Substitutions in a nanobody against a primosomal protein N domain

The target is a primosomal protein N C-terminal domain-containing protein from Bacillaceae.

Target sequence: MTLITVAHQEAPAAAKTAEKIAAYMRKQLSNEAVVLGPVASPIARLHDRYRYQCMIKYKREPNVTAALKAVIDRYQADAAHGGAAITVDTNPYMMM

Starting nanobody, numbered sequentially rather than by an antibody scheme: QVQLVESGGGLVQPGGSLRLSCVDSRSISEELDPNWYRQAPGKERELVAALGRNGRTIYADSVKGRFTISRDNAKNTVYLQMRDLKPEDTAVYYCNLEYADSLIPGPWGQGTQVTVSS

The predicted pose of the binder on its target:
Amino acid sequence: MTLITVAHQEAPAAAKTAEKIAAYMRKQLSNEAVVLGPVASPIARLHDRYRYQCMIKYKREPNVTAALKAVIDRYQADAAHGGAAITVDTNPYMMM
Amino acid sequence: QVQLVESGGGLVQPGGSLRLSCVDSRSISEELDPNWYRQAPGKERELVAALGRNGRTIYADSVKGRFTISRDNAKNTVYLQMRDLKPEDTAVYYCNLEYADSLIPGPWGQGTQVTVSS
């Protein structure tokens, strides 16, 4: 189980990026995987940052690590220049 | 071979209107989602408007109710209709196309300047 969090100063930009990531992950993973969301994260609303989250439920997906790395790599530099920031947590229950 | 071409920028007074156009002479596929971004001097590029395959639109909060993104597939053209322009809308505006479900970067235009000043 993997939680993807997308954060940005503008809620529409966070939402757009989260929708793109969810669509990409659905395409990369088998139909046995479930991609939930994106949904706004009310708990993670902080000063000047909006968060949208996707949850990926899977048992055996050999491509999941490579797909997640591609997402992180694609958006990593953008965060330093006003783009959305991406956080990936493969054990999200520890965030509670 | 080359990318998107934006046009329709210029100098306009506050409260005025402009319509930006973005043309891809090769084709604007229904599989590609158009976006408009802007970048003011010394600032980061920001999303202004996005149009999804199923007609869903996304706008920056600062432009909601004033800007409208649209497309005309018969003319291979994407538009940004800007109304009630304000000095803070001054920026270079960029058109971008992207796949809904691929991380491959889509094409960008070279930009068109919009200047709003009294």
């Amino acid at each position: 189980m993997t939680l993807i969090t997308v954060a940005h100063q503008e809620a529409p930009a966070a939402a757009k990026t989260a929708e793109k990531i969810a669509a990409y992950m659905r395409k990369q993973l088998s139909n046995e995987a479930v991609v939930l969301g994106p949904v706004a994260s009310p708990i993670a609303r902080l000063h000047d940052r909006y968060r949208y989250q996707c949850m990926i439920k899977y048992k055996r997906e050999p491509n999941v690590t490579a797909a997640l790395k591609a997402v992180i790599d694609r958006y990593q530099a953008d965060a330093a220049h006003g783009g959305a920031a991406i956080t990936v947590d493969t054990n999200p229950y520890m965030m509670m | 071979q080359v990318q998107l071409v934006e046009s329709g920028g210029g100098l306009v007074q506050p409260g005025g209107s402009l319509r930006l156009s973005c043309v891809d002479s090769r084709s604007i596929s229904e599989e590609l989602d158009p976006n408009w971004y802007r970048q003011a001097p010394g600032k980061e590029r920001e999303l202004v408007a996005a149009l999804g395959r199923n007609g869903r639109t996304i706008y920056a909060d600062s432009v909601k109710g004033r800007f409208t993104i649209s497309r005309d597939n018969a003319k291979n053209t994407v538009y940004l209709q800007m109304r009630d322009l304000k000095p803070e809308d001054t920026a270079v505006y960029y058109c971008n196309l992207e796949y809904a479900d691929s991380l491959i970067p889509g094409p960008w235009g070279q930009g068109t300047q919009v200047t709003v000043s009294s």

All structures and binding outcomes here are computed predictions, and none has been measured.

The first round makes Asp101→Ser and Leu103→Ser in the nanobody's CDR3. Asp101 lies against target Ala23 and forms a salt bridge with target Lys27, while Leu103 nestles among target Tyr24, Ala70, Val71 and Arg74. The pair is predicted to weaken binding greatly. No reliable pose emerges, but serine plausibly supplies neither the charge nor the nonpolar bulk these sites favor. The starting nanobody remains the best design so far, and substitutions carry forward only when a round improves on that benchmark.

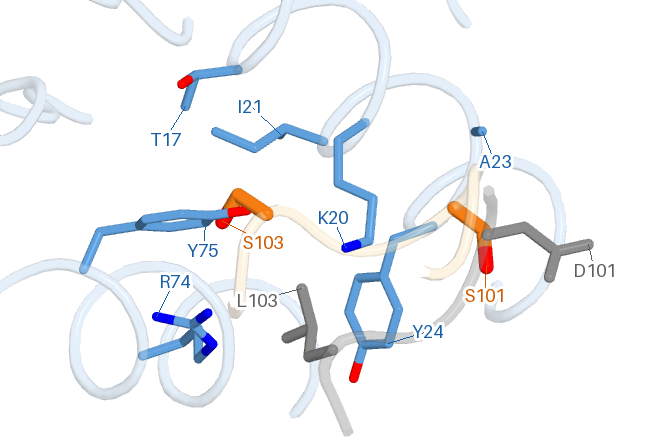
Leu103→Ser and Asp101→Ser laid onto the earlier pose, with old side chains gray, new ones orange, and target residues including Lys20, Ala23, Tyr24 and Arg74 blue. Dashes in these pictures mark polar contacts in a single prediction; the discussion ignores those that don't recur across predictions.

Round two examines Glu98→Asp and Pro105→Glu in CDR3. Glu98 forms salt bridges with target Lys16 and Lys20, and Pro105 has no stable contact. Predicted binding is diminished. Asp98 keeps the bridges and Glu105 grazes target Arg74, while nanobody Asp101 loses its packing on target Ala23. A shorter acid or the loss of proline's stiffness may shift the loop, even with the charges still paired.

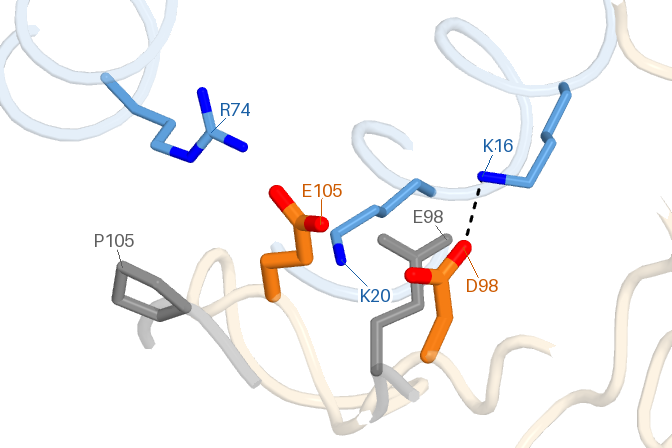
Glu98→Asp and Pro105→Glu with target Lys16, Lys20 and Arg74.

Round three tries Ile58→Tyr in CDR2 and Ala100→Trp in CDR3. Ile58 rests on target Pro12 and Lys16, and Ala100 brushes target Lys20 and Ala23. In the prediction, the pair seems to hurt binding. Yet Tyr58 adds packing on target Ala15 and a hydrogen bond to target Glu19, and Trp100 settles on target Ala23. Although framework Glu44 parts from target His81, the contacts do not clearly explain the loss.

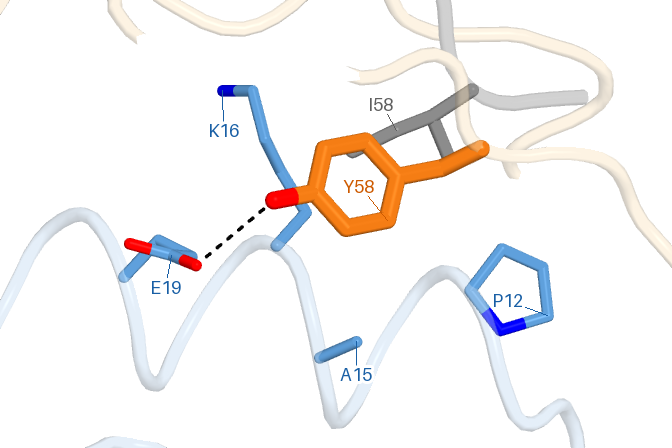
Ile58→Tyr with target Pro12, Ala15, Lys16 and Glu19.

Round four combines Asn35→Tyr in CDR1 with Ile58→Val. Asn35 only just reaches target Lys16, which Ile58 contacts along with target Pro12. These substitutions are predicted to strengthen binding, and both enter the best design so far. Tyr35 lies against target Lys16, framework Tyr37 gains a hydrogen bond to that lysine, and Val58 covers target Ala11, Pro12 and Ala15. The ring may support the lysine's hydrocarbon stem while the compact valine fits the small nonpolar residues nearby, though their contributions cannot be separated here.

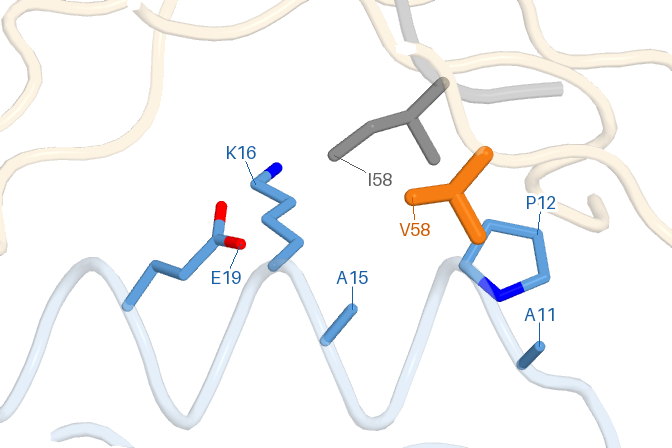
Ile58→Val with target Ala11, Pro12, Ala15, Lys16 and Glu19.

Round five examines Tyr35→Asn with Arg53→Tyr in CDR2. Tyr35 leans on target Lys16, whereas Arg53 has no lasting partner on the target. Modelled binding is sharply diminished, and the variant cannot be placed with confidence. Removing the ring beside the lysine is a likely cause, although position 53 may contribute.

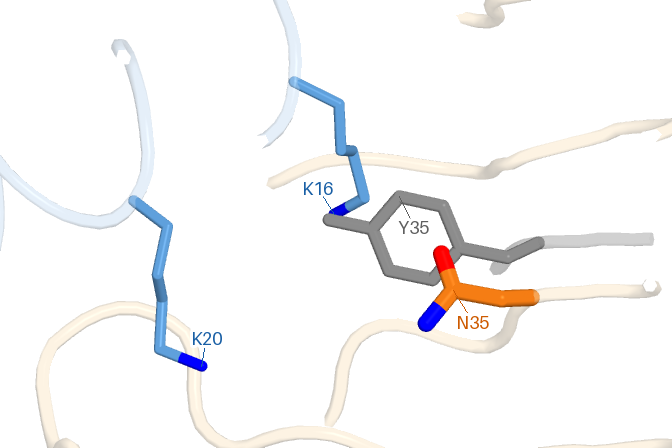
Tyr35→Asn with target Lys16 and Lys20.

Round six pairs Tyr35→Asn with Ala100→Ser, changing the ring on target Lys16 and an alanine that skims target Glu19, Lys20 and Ala23. This seems to hurt predicted binding badly. Both new residues make only faint contact, nanobody Tyr37 loses its hydrogen bond to target Lys16, and nanobody Val58 leaves target Ala11 and Ala15. Tyr35 may therefore help seat its neighbors as well as make its own contact.

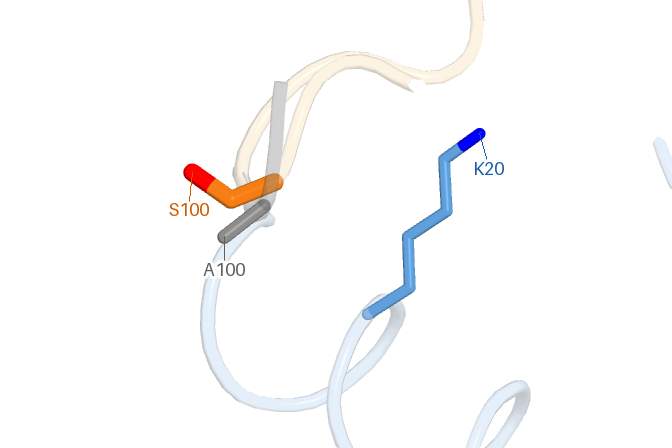
Ala100→Ser with target Lys20.

Round seven makes Ala100→Ile and Pro105→Asn. Ala100 lightly touches target Glu19, Lys20 and Ala23, and Pro105 now grazes target Arg74. Together they greatly weaken computed binding, leaving no trustworthy pose. A branched side chain may crowd the target helix, or losing proline may loosen CDR3. Light contact does not mean a position is free to change.

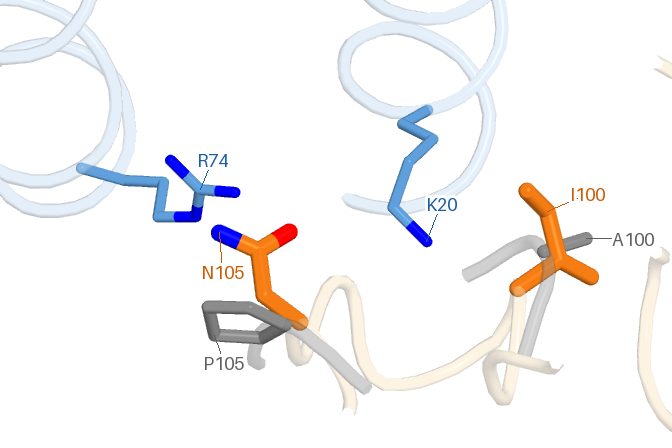
Ala100→Ile and Pro105→Asn laid onto the earlier pose, with target Lys20 and Arg74.

Round eight examines Tyr35→Asn with Glu98→Asp. Both old residues engage target Lys16, by packing and by charge respectively, and Glu98 also pairs with target Lys20. Predicted binding is greatly diminished, and the pose is uncertain. Removing the ring and shortening the acid together probably leaves these lysines poorly held.

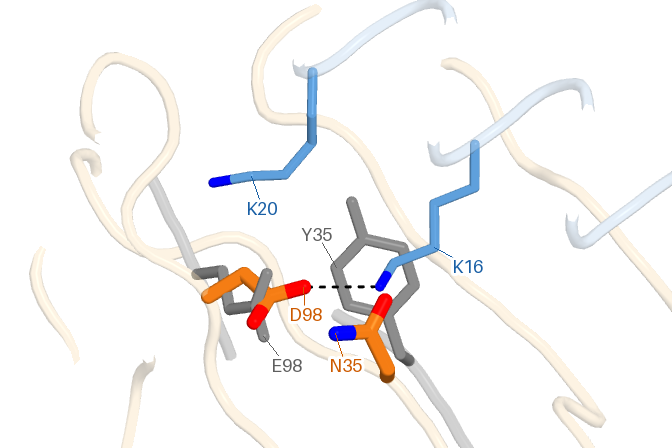
Glu98→Asp and Tyr35→Asn with target Lys16 and Lys20.

Round nine tries Val58→Gly and, in CDR3, Tyr99→Trp. Val58 sits over target Ala11, Pro12 and Ala15, and Tyr99 has a backbone hydrogen bond with target Lys20. The pair seems to hurt modelled binding severely, with no dependable structure to inspect. Glycine has no side chain to cover the nonpolar patch, and the larger tryptophan might disturb the CDR3 backbone.

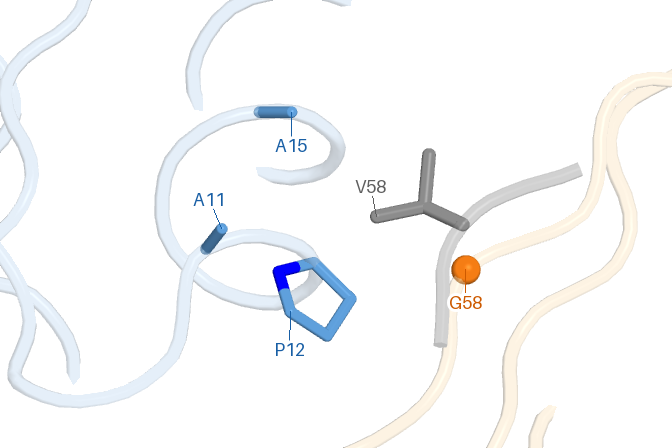
Val58→Gly with target Ala11, Pro12 and Ala15.

Round ten makes Asp33→Ile in CDR1 and Gly52→Leu in CDR2, where neither old residue consistently touches the target. The pair strengthens predicted binding and joins Tyr35 and Val58 in the best design so far. Ile33 still lacks a stable contact, and Leu52 only brushes target Ala15 and Glu19, so contacts explain little. The new nonpolar side chains might instead steady the nanobody's own loops.

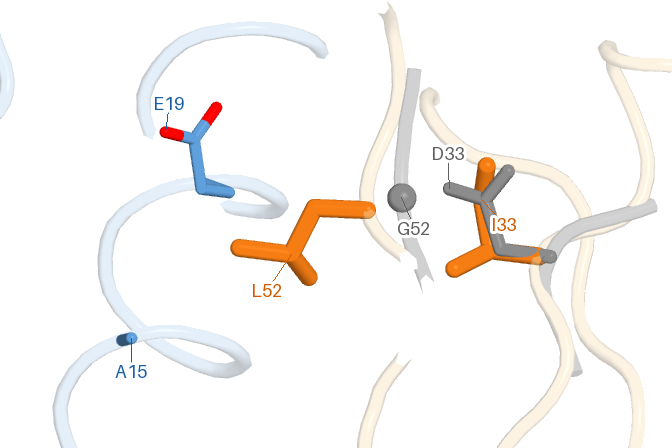
Gly52→Leu and Asp33→Ile with target Ala15 and Glu19.

Round eleven examines Ser102→Asp and Leu103→Ile in CDR3. Ser102 has a backbone hydrogen bond with target Lys20. Leu103 has one with target Arg74 and fits among target Tyr24, Ala70, Val71, Arg74 and Tyr75. Computed binding is diminished. All these contacts survive, and Ile103 also reaches target Lys20. One possible cost is drawing Asp102 out of water without giving it a salt bridge.

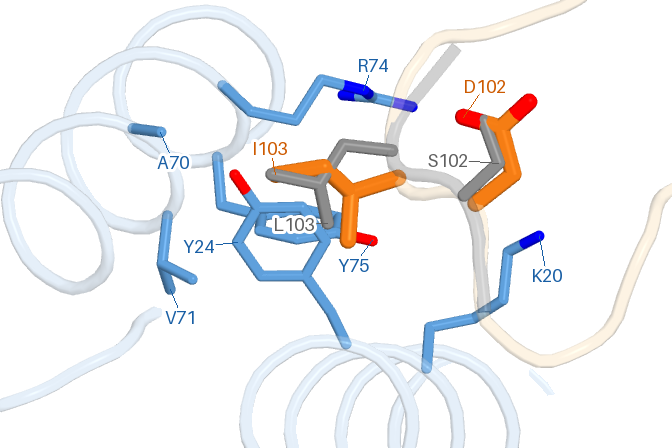
Leu103→Ile and Ser102→Asp with target Lys20, Tyr24, Ala70, Val71, Arg74 and Tyr75.

Round twelve tries Pro34→Ala in CDR1 with Leu103→Ile. Pro34 makes no persistent contact, while Leu103 occupies the patch around target Tyr24. This seems to hurt predicted binding. Ala34 gains no partner, Ile103 misses target Val71 and Tyr75, and nanobody Glu98 loses its salt bridge to target Lys16. The proline may help maintain the shape of the binding face.

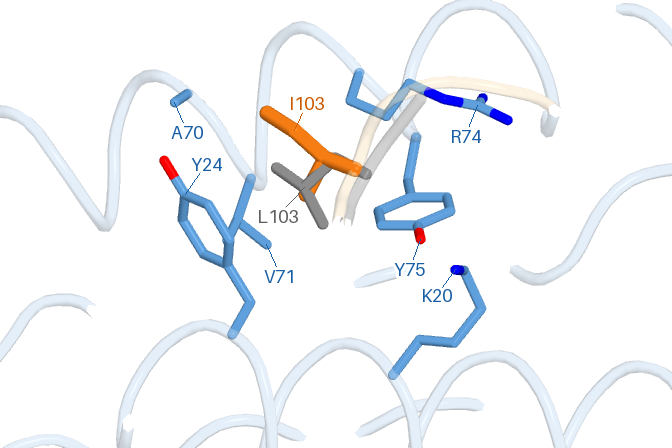
Leu103→Ile with target Tyr24, Ala70, Val71, Arg74 and Tyr75.

Round thirteen makes Tyr35→Arg and Asp101→Glu. Tyr35 rests on target Lys16, and Asp101 contacts target Ala23 and pairs with target Lys27. The substitutions are predicted to weaken binding greatly, and no convincing pose results. Arginine would put positive charge beside a lysine, making repulsion a plausible cause. Glutamate keeps the charge at 101, but its extra length may fit poorly.

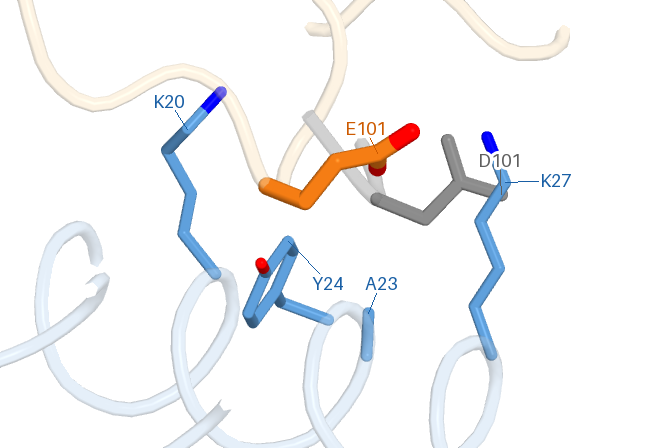
Asp101→Glu laid onto the earlier pose, with target Lys20, Ala23, Tyr24 and Lys27.

Round fourteen examines Tyr35→Asn with Arg53→Thr. Tyr35 contacts target Lys16, and Arg53 has no regular contact. Predicted binding is diminished, though less than in earlier rounds that restored Asn35. This time the asparagine packs against target Lys16 and hydrogen bonds to it, while Thr53 grazes target Glu19. Nanobody Ile33 and Leu52 also meet the lysine and may partly compensate for the missing ring.

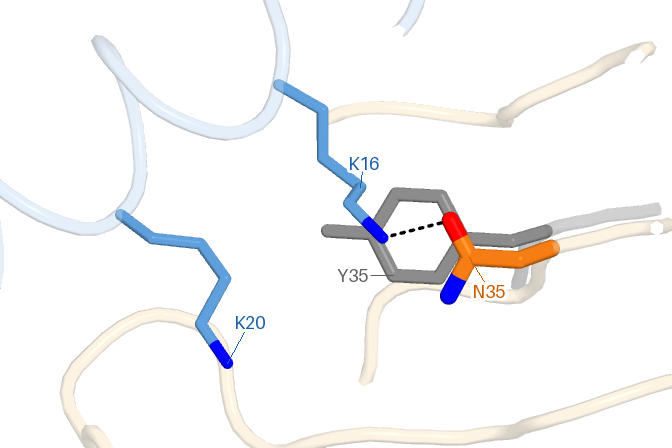
Tyr35→Asn beside target Lys16 and Lys20.

Round fifteen tries Asn54→Gly in CDR2 with Leu103→Ile. Asn54 has no settled contact, and Leu103 fills the patch around target Tyr24. The pair seems about neutral for predicted binding and is not kept. Gly54 gains no contact, and Ile103 retains all of leucine's partners. Isoleucine can apparently serve here, which suggests, without proving it, that Ser102→Asp and Pro34→Ala contribute to the losses in their rounds.

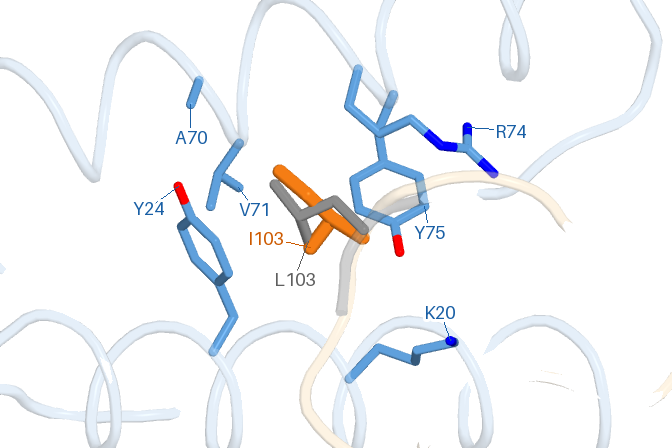
Leu103→Ile among target Tyr24, Ala70, Val71, Arg74 and Tyr75.

Round sixteen makes Tyr59→Asp in CDR2 and Pro105→Phe. Tyr59 skims target Ala11 and Pro12, and Pro105 just reaches target Arg74. The pair greatly weakens modelled binding. Asp59 keeps the same faint contacts and Phe105 lies against target Arg74, so the contacts do not account for the result. The old residues may matter for the nanobody's own conformation.

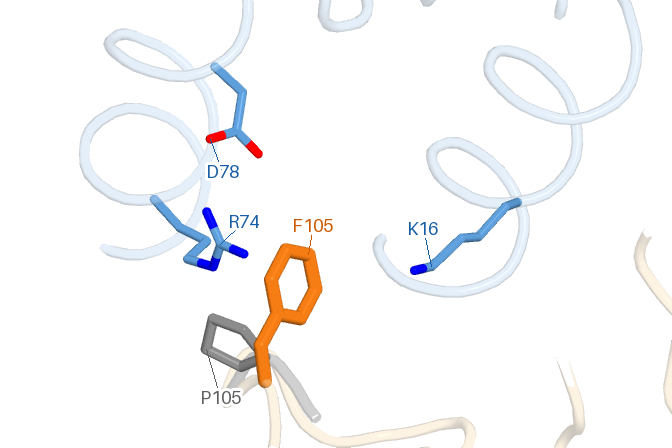
Pro105→Phe with target Lys16, Arg74 and Asp78.

Round seventeen examines Glu98→Thr and Ala100→Asn. Glu98 bridges target Lys16 and Lys20, while Ala100 brushes target Lys20 and Ala23. Predicted binding is sharply diminished, with no reliable pose. Neutral threonine cannot form the salt bridges, which is the likeliest reason, though the larger residue at 100 may add to the loss.

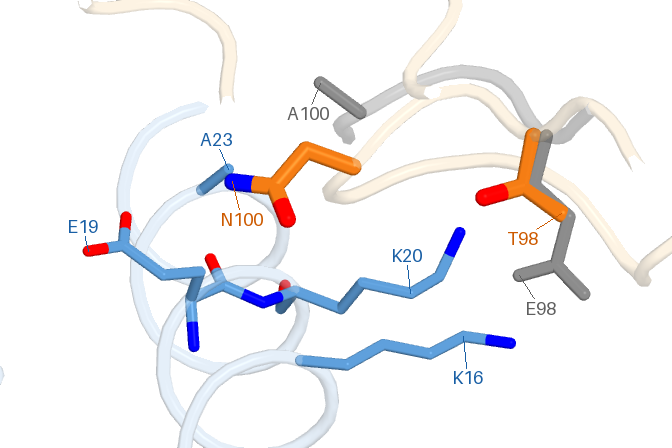
Glu98→Thr and Ala100→Asn laid onto the earlier pose, with target Lys16, Glu19, Lys20 and Ala23.

The best design overall comes from round ten and carries Asp33→Ile, Asn35→Tyr, Gly52→Leu and Ile58→Val. Its predicted binding is far better than that of the starting nanobody, and its interface is modelled with moderate confidence.

Final sequence: QVQLVESGGGLVQPGGSLRLSCVDSRSISEELIPYWYRQAPGKERELVAALLRNGRTVYADSVKGRFTISRDNAKNTVYLQMRDLKPEDTAVYYCNLEYADSLIPGPWGQGTQVTVSS

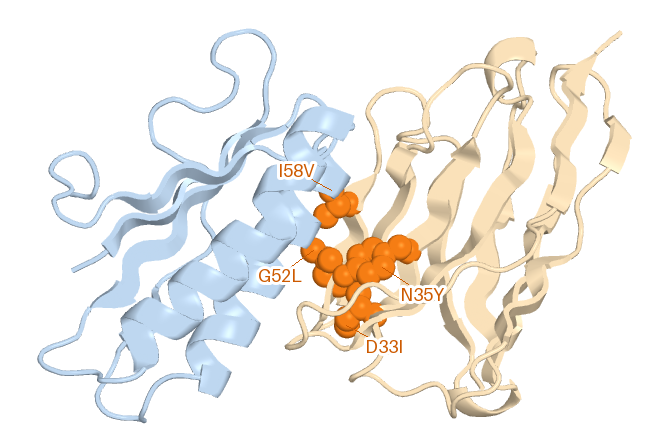
The final complex, with the target pale blue, the nanobody pale orange, and side chains that differ from the start as orange spheres.

The predictions favor a binder that meets the target's helical lysines with both charge and packing. On the nanobody, that means an aromatic ring at 35 and a hydrogen-bonding tyrosine at 37 for target Lys16, glutamate at 98 for target Lys16 and Lys20, and aspartate at 101 for target Lys27. Backbone hydrogen bonds at nanobody positions 99 and 102 also hold target Lys20, and nanobody Arg56 pairs with target Glu19.

Around these charges, the predictions favor nonpolar side chains of moderate size: valine at 58 over target Ala11, Pro12 and Ala15, framework Leu47 on target Pro12 and Lys16, and leucine, or perhaps isoleucine, at 103 in the patch around target Tyr24. Nanobody Ile33 and Leu52 are favored as a pair despite little direct contact.

Because every round changes two residues, what to avoid is an inference. The predictions disfavor nanobodies with asparagine or arginine at 35, a shortened or neutral residue at 98, glycine or tyrosine at 58, or serines at 101 and 103. Every variant that replaces nanobody Pro34, Ala100 or Pro105 also fares worse in the predictions, even when it gains contacts.